# A nanobody at the surface of an MqsR family toxin

The target was a type II toxin-antitoxin system toxin of the MqsR family, from Methylobacter sp., and the binder was a nanobody of 124 residues.

Target sequence: MPFFNLDKIREAASQQYIRYKGLKVPKDIRNLGYTLKEVSACIISLTSADFQKTIEYPDQTAHDVYIKNIIREEQTDKIYIKLRLLEDGEIQIVEIGSFHL

Starting nanobody: QVQLQESGGGLVQAGESLRLSCAASGGTSSIFSMGWFRQAPGKEREFVASIILSANLKYAMDFVKGRFTISRDNSKNTLYLQMNSLKPEDTAVYYCAASVSVSDIESVSGYGYWGQGTQVTVSS

Here is the predicted structure of the unmutated complex.
């Protein structure tokens, strides 16, 4: 069972309230050729069936891990996604910790 | 109000191909996602494949992997399901569905608009 509520994740992603953690995530996304729209659509598409596990780090943060098969331009990408939901005032933001093959 | 009409169903032999079409009309600019579901006799309606229109990303169940392809023609507001290598277990009524809001694109409850269905029968 995911730690973060998927309805809230979908809502944040639909508004493109998405942040990439560190320098690796944006580089991986750029190398895959995914636009923000495509990343947003991928996050919106996640279901509990895609959920793999929750990783809890020593600093008390939790991240949910998903693996999603996405058909894009006639090829299938099997994407490893690690994410969490942050709160910034009244809005919720999806922070992507991993987005790669 | 979005209206959907399926066509292209019929009786085919195992191993053959069939292409389903779904014509969308009425408020089509508001559609977020479209999908195909199927319902075999005595079973619940199950997800087959879907597409998120803004990014043209597609999703399909494992049981149809490599055999079924979802696509659309933007100029005609038409969704397609190309079904190859058909098996008797693919026999079902196939439904086209659309959502005008962000939702679970793999669940029946994620879609507010439905066609009347088209029968696909695959004989051995």

Residues are numbered sequentially along each chain, without an antibody numbering scheme. All structures and binding effects described here were computed, not measured.

The starting design sat against a largely helical face of the toxin and a neighboring strand. From CDR1, Phe32 rested on target Ile44. In CDR2, Ile52, Ala55 and Leu57 covered the helix around target Glu38 and Ala41, while Leu57, Lys58 and Tyr59 met the strand running from target Lys68 to Ile71. In CDR3, Val102 lay against target Arg10, Ser14 and Ile44, Ile105 against Ser45, and Glu106 against Thr47 and Lys68.

Each mutant was built on, and compared with, the best design up to that point, called the reference. At first this was the starting design.

## CDR2 and the target strand

The modelled interface deteriorated with L57Y, in CDR2. The leucine had bridged helix and strand, touching target Glu38, Ala41, Ile70 and Arg72. The nanobody now adopted a different pose, with the tyrosine against target Arg10, Ser14 and Ile44 and hydrogen-bonded to Ser14. The larger ring probably fitted the original site poorly.

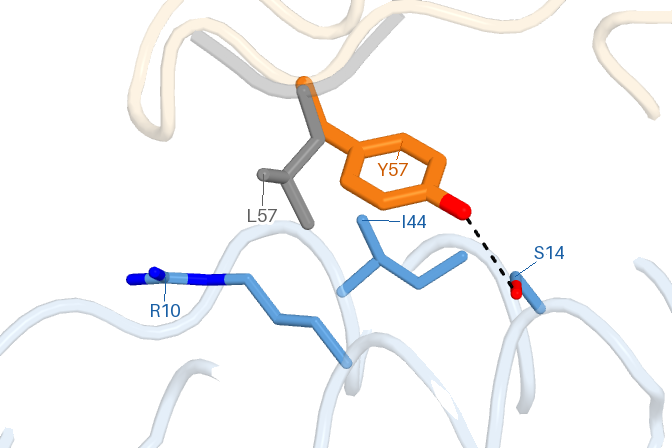
L57Y with target Arg10, Ser14 and Ile44, the old binder laid onto the new pose; in the close-ups, old side chains are gray, new ones orange and target residues blue. Dashes in these pictures mark polar contacts in a single prediction; a bond that most other predictions lack is treated as absent in the text.

K58I in CDR2, combined with D104L and I105T in CDR3, was strongly disfavored by the calculation, which found no reliable pose. Lys58 had lain against target Ile71 and shared a backbone hydrogen bond with it, Asp104 had grazed target Arg10 and Thr47, and Ile105 had covered target Ser45. Isoleucine can make the same backbone bond in principle, and the loss could not be assigned to any one change.

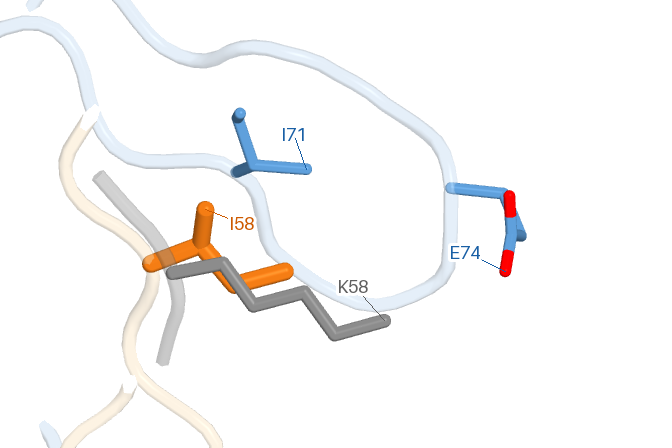
K58I laid onto the reference pose, with target Ile71 and Glu74.

For F32E, L57F and D104I, one change in each CDR, the predicted effect was strongly negative. The mutant had no dependable placement. It put a charge where Phe32 had met the nonpolar target Ile44, a ring in the site of Leu57, and a hydrophobic group near target Arg10. Any of these might have been costly.

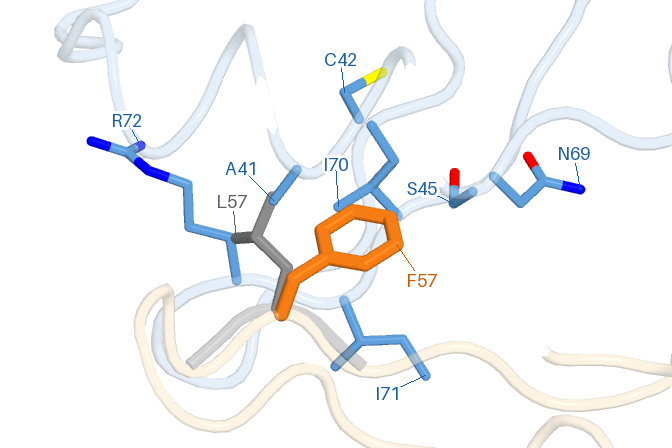
L57F laid onto the reference pose, with target Ala41, Cys42, Ser45 and Asn69 to Arg72.

## Around target Lys68 and Ile44

E106Q, in CDR3, had a negative predicted effect. Glutamine kept the contact with target Thr47, but the salt bridge to target Lys68 became a hydrogen bond. Since the two side chains are almost the same shape, the charge itself appeared to matter.

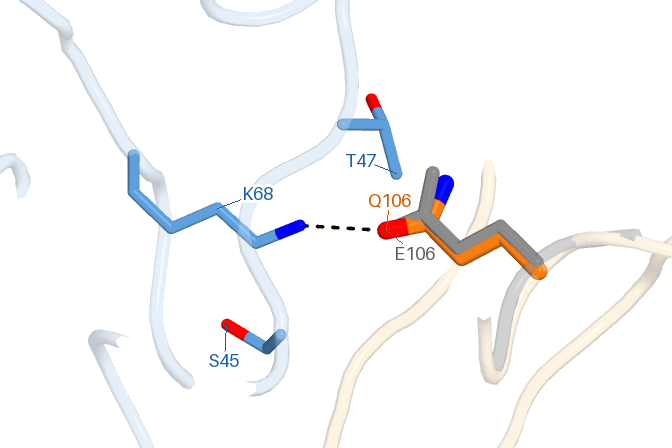
E106Q with target Ser45, Thr47 and Lys68.

With F32M in CDR1, the modelled interface deteriorated sharply and the pose became uncertain. Methionine is hydrophobic too, but flexible and without a flat face. The phenyl ring may have been needed to cover target Ile44, to brace the nanobody's own loops, or both.

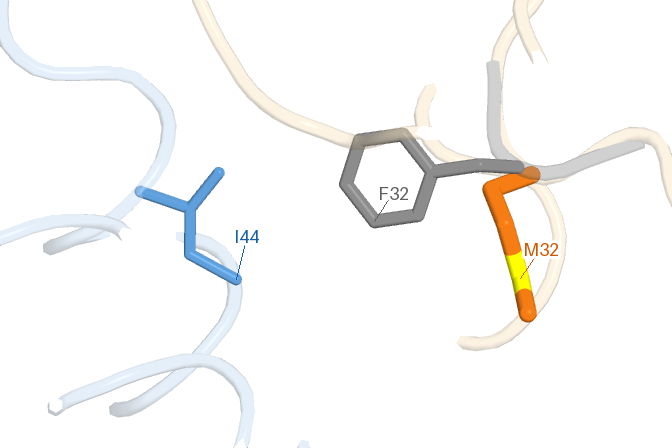
F32M laid onto the reference pose, with target Ile44.

The calculation strongly disfavored S54A in CDR2 together with D104L in CDR3, giving no trustworthy pose. Ser54 had only brushed target Lys37, and Asp104 was similarly peripheral, so their contacts did not explain so large an effect. Both changes removed polar groups near charged target residues, which may have contributed.

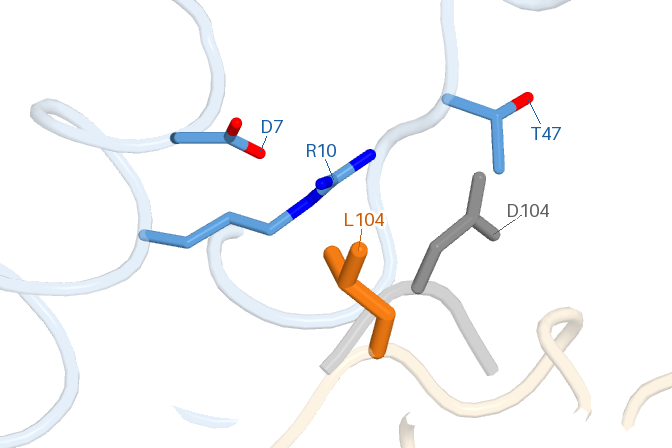
D104L with target Asp7, Arg10 and Thr47.

Pairing F32H in CDR1 with Y59F in CDR2 also gave a strongly negative predicted effect, with no settled pose. Histidine offered target Ile44 a smaller, more polar ring. Phenylalanine lacked the hydroxyl of Tyr59, which had hydrogen-bonded to the backbone of target Ala41 while packing against Ser45, Lys68 and Ile70. Given the result for F32M, the change at position 32 might have been enough on its own.

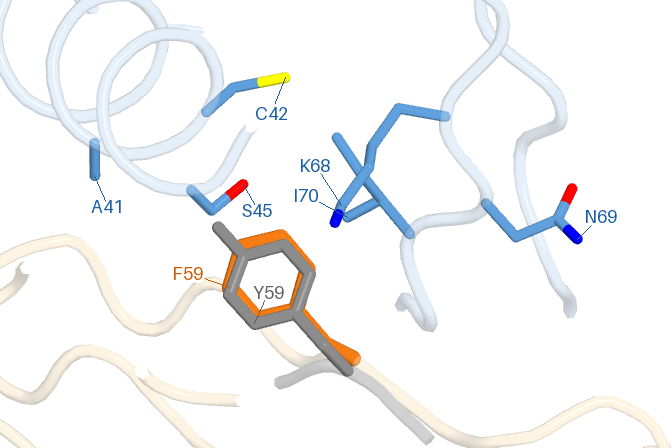
Y59F with target Ala41, Cys42, Ser45 and Lys68 to Ile70.

## CDR3 and the rim of the interface

The CDR3 changes S99A, V100T and S103G were favored by the calculation, and this mutant became the reference. Positions 99 and 100 made no persistent target contact before or after, and Gly103 skimmed target Arg10 and Ile44 as the serine had. The contacts did not account for the gain. The loop may have settled more easily into its bound shape, but no change was tested alone.

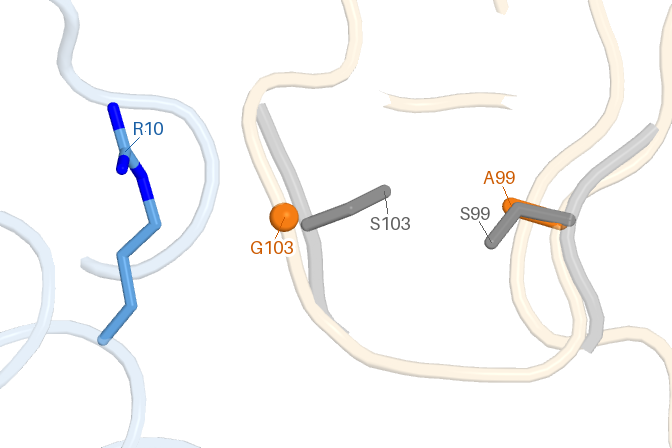
S103G and S99A with target Arg10.

D104E, in the same loop, left the modelled interface about as good as before and was not kept. The longer side chain reached target Arg10, packing against it and forming a salt bridge, but also approached the negative charge of target Asp7. Attraction and repulsion may have cancelled.

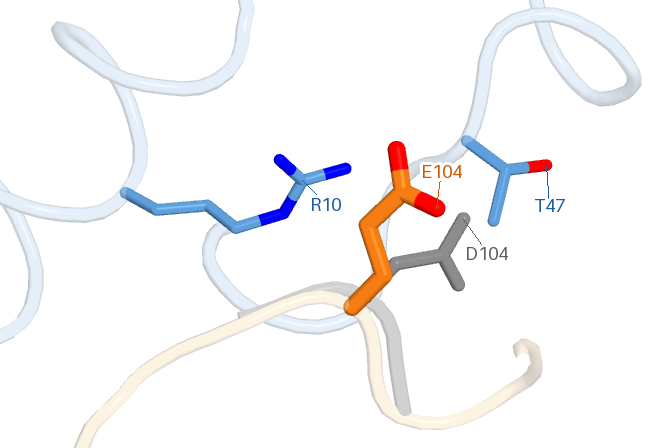
D104E with target Arg10 and Thr47.

The predicted effect of N56S in CDR2 was neutral, and the reference stood. Asparagine and serine both made only glancing contact with target Ile71, as suited a rim position where either small polar group would serve.

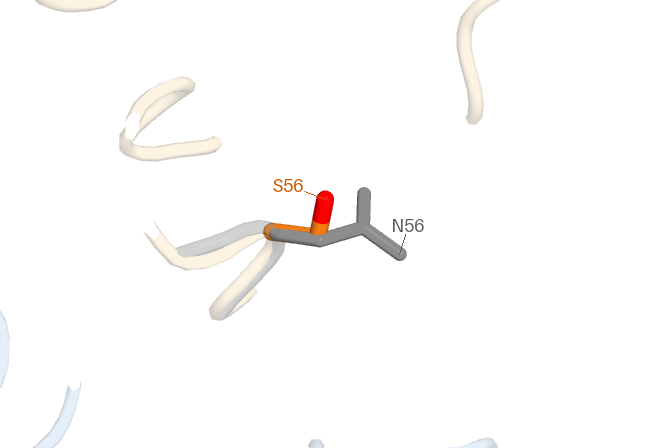
N56S, with no target residue close enough to be drawn.

## Between helix and strand

L57A, in CDR2, was disfavored by the calculation. Leucine's contacts with target Glu38, Ala41, Ile70 and Arg72 dwindled to a faint touch on Ala41. Taken with L57Y, this suggested a site that needed filling by a medium-sized aliphatic side chain.

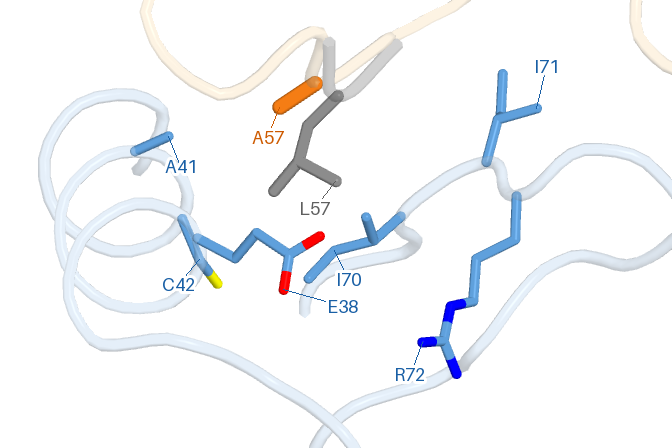
L57A with target Glu38, Ala41, Cys42 and Ile70 to Arg72.

Nearby, Y59S made little difference to the modelled interface and was not adopted. The tyrosine's packing and its hydrogen bond to target Ala41 disappeared, and serine merely grazed target Lys68 and Asn69. Binder Leu57 gained contact with target Cys42 while leaving Glu38 and Arg72. Despite its extensive contacts, the tyrosine was apparently dispensable.

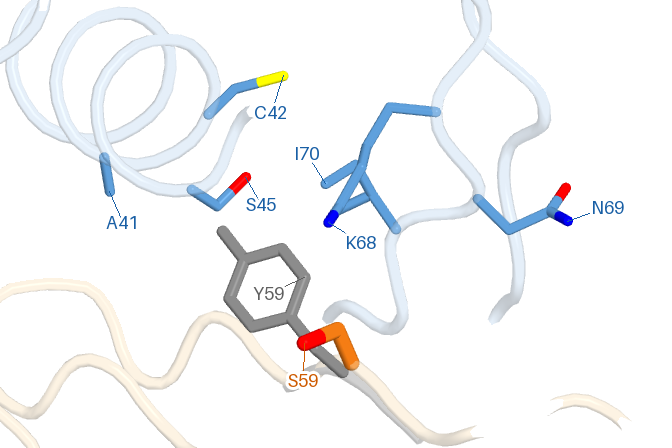
Y59S with target Ala41, Cys42, Ser45 and Lys68 to Ile70.

When F32Y in CDR1 was joined by A55I and K58F in CDR2, the modelled interface deteriorated severely, leaving no credible pose. The changes added a hydroxyl to the ring on target Ile44, enlarged the alanine against target Glu38, and put an aromatic ring beside target Ile71. Crowding was plausible, although its source could not be isolated.

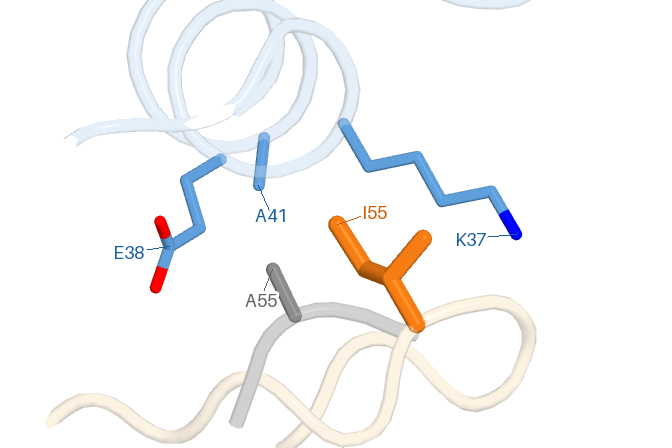
A55I with target Lys37, Glu38 and Ala41.

## CDR3 and the Ser45 region

S101K and D104N, both in CDR3, had a positive predicted effect and were carried into the reference. Position 101 still had no lasting contact with the toxin, and Asn104 touched target Arg10 and Thr47 as lightly as aspartate had. The contacts offered no explanation. The pair made the loop more positive, and asparagine might have been easier to accommodate near target Asp7, but the credit belonged to the two changes jointly.

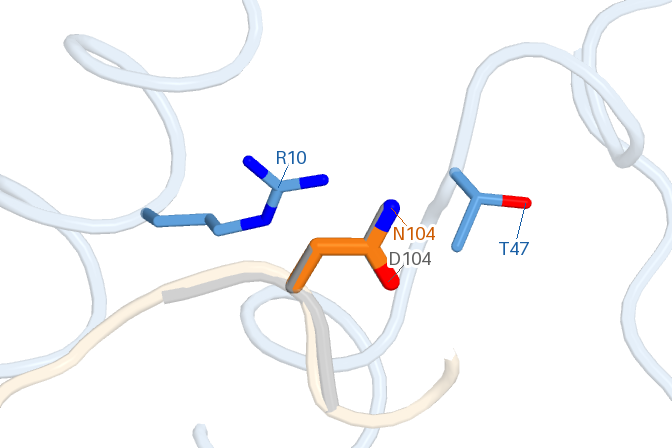
D104N with target Arg10 and Thr47.

The modelled interface improved with Y59V in CDR2, which gave a new reference. Valine gave up the hydrogen bond to target Ala41 and only lightly touched Ser45, Lys68, Asn69 and Ile70. Binder Leu57 again exchanged target Glu38 and Arg72 for Cys42, and binder Glu106 came near the like charge of target Asp50. Because the Leu57 shift had also accompanied the neutral Y59S, it could not alone explain the gain. Valine may have allowed that adjustment while retaining some nonpolar bulk and suiting the local strand conformation.

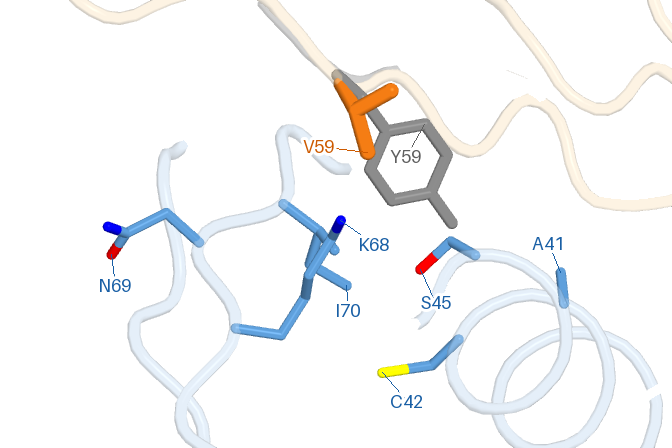
Y59V with target Ala41, Cys42, Ser45 and Lys68 to Ile70.

The CDR3 pair I105V and E106R was heavily disfavored by the calculation, and no convincing pose emerged. Valine shortened the side chain on target Ser45. Arginine might have complemented target Asp50, but it replaced the salt bridge partner of target Lys68 with a like charge. That reversal was the likelier cause in view of E106Q, though it was not tested separately.

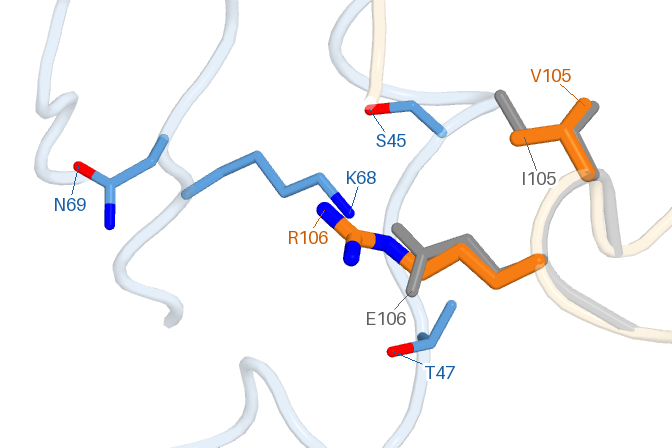
E106R and I105V laid onto the reference pose, with target Ser45, Thr47, Lys68 and Asn69.

For I52S in CDR2, the predicted effect was strongly negative, and the nanobody lost its defined placement. In the reference, Ile52 had packed against target Ala41 and Ile44. A small polar serine presumably left this hydrophobic patch uncovered.

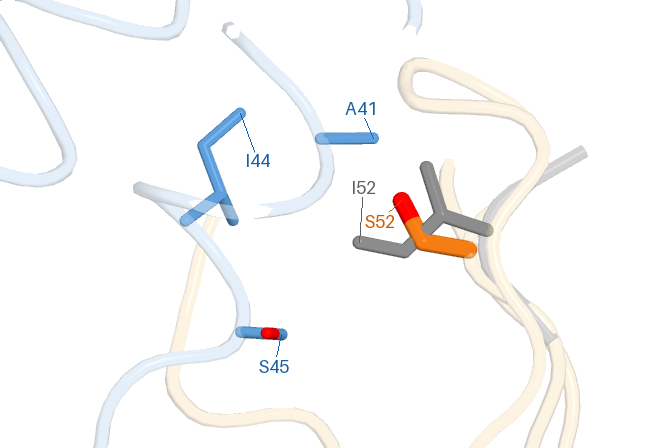
I52S laid onto the reference pose, with target Ala41, Ile44 and Ser45.

## What the toxin surface asked of a binder

The best design carried Y59V, S99A, V100T, S101K, S103G and D104N. Its interface was modelled with confidence, and the calculation favored it by a wide margin over the starting design.

Final nanobody: QVQLQESGGGLVQAGESLRLSCAASGGTSSIFSMGWFRQAPGKEREFVASIILSANLKVAMDFVKGRFTISRDNSKNTLYLQMNSLKPEDTAVYYCAAATKVGNIESVSGYGYWGQGTQVTVSS

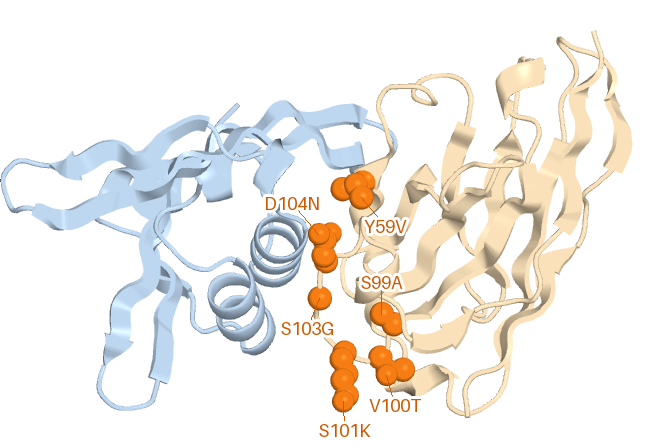
The final complex, with the target pale blue, the binder pale orange and the side chains that differ from the start as orange spheres.

The predictions favored a hydrophobic center on target Ala41 and Ile44, supplied by the binder's phenyl ring at 32 and isoleucine at 52, with leucine at 57 spanning Ala41, Cys42 and Ile70. They also favored an acid at binder position 106 to pair with target Lys68, even with Asp50 nearby. Binder Ala55 on Glu38, Val102 on Arg10 and Ser14, Ile105 on Ser45, and the backbone bond from Lys58 to Ile71 completed the interface, though none was tested alone.

The gains came from around this core: a compact valine at 59, and grouped CDR3 changes that included glycine at 103 and a neutral polar residue at 104. The predictions argued against replacing Phe32, making 52 small and polar, shrinking 57 or making it aromatic, and removing the negative charge at 106. Hydrophobic residues at 104 appeared only in strongly disfavored combinations and so warranted caution.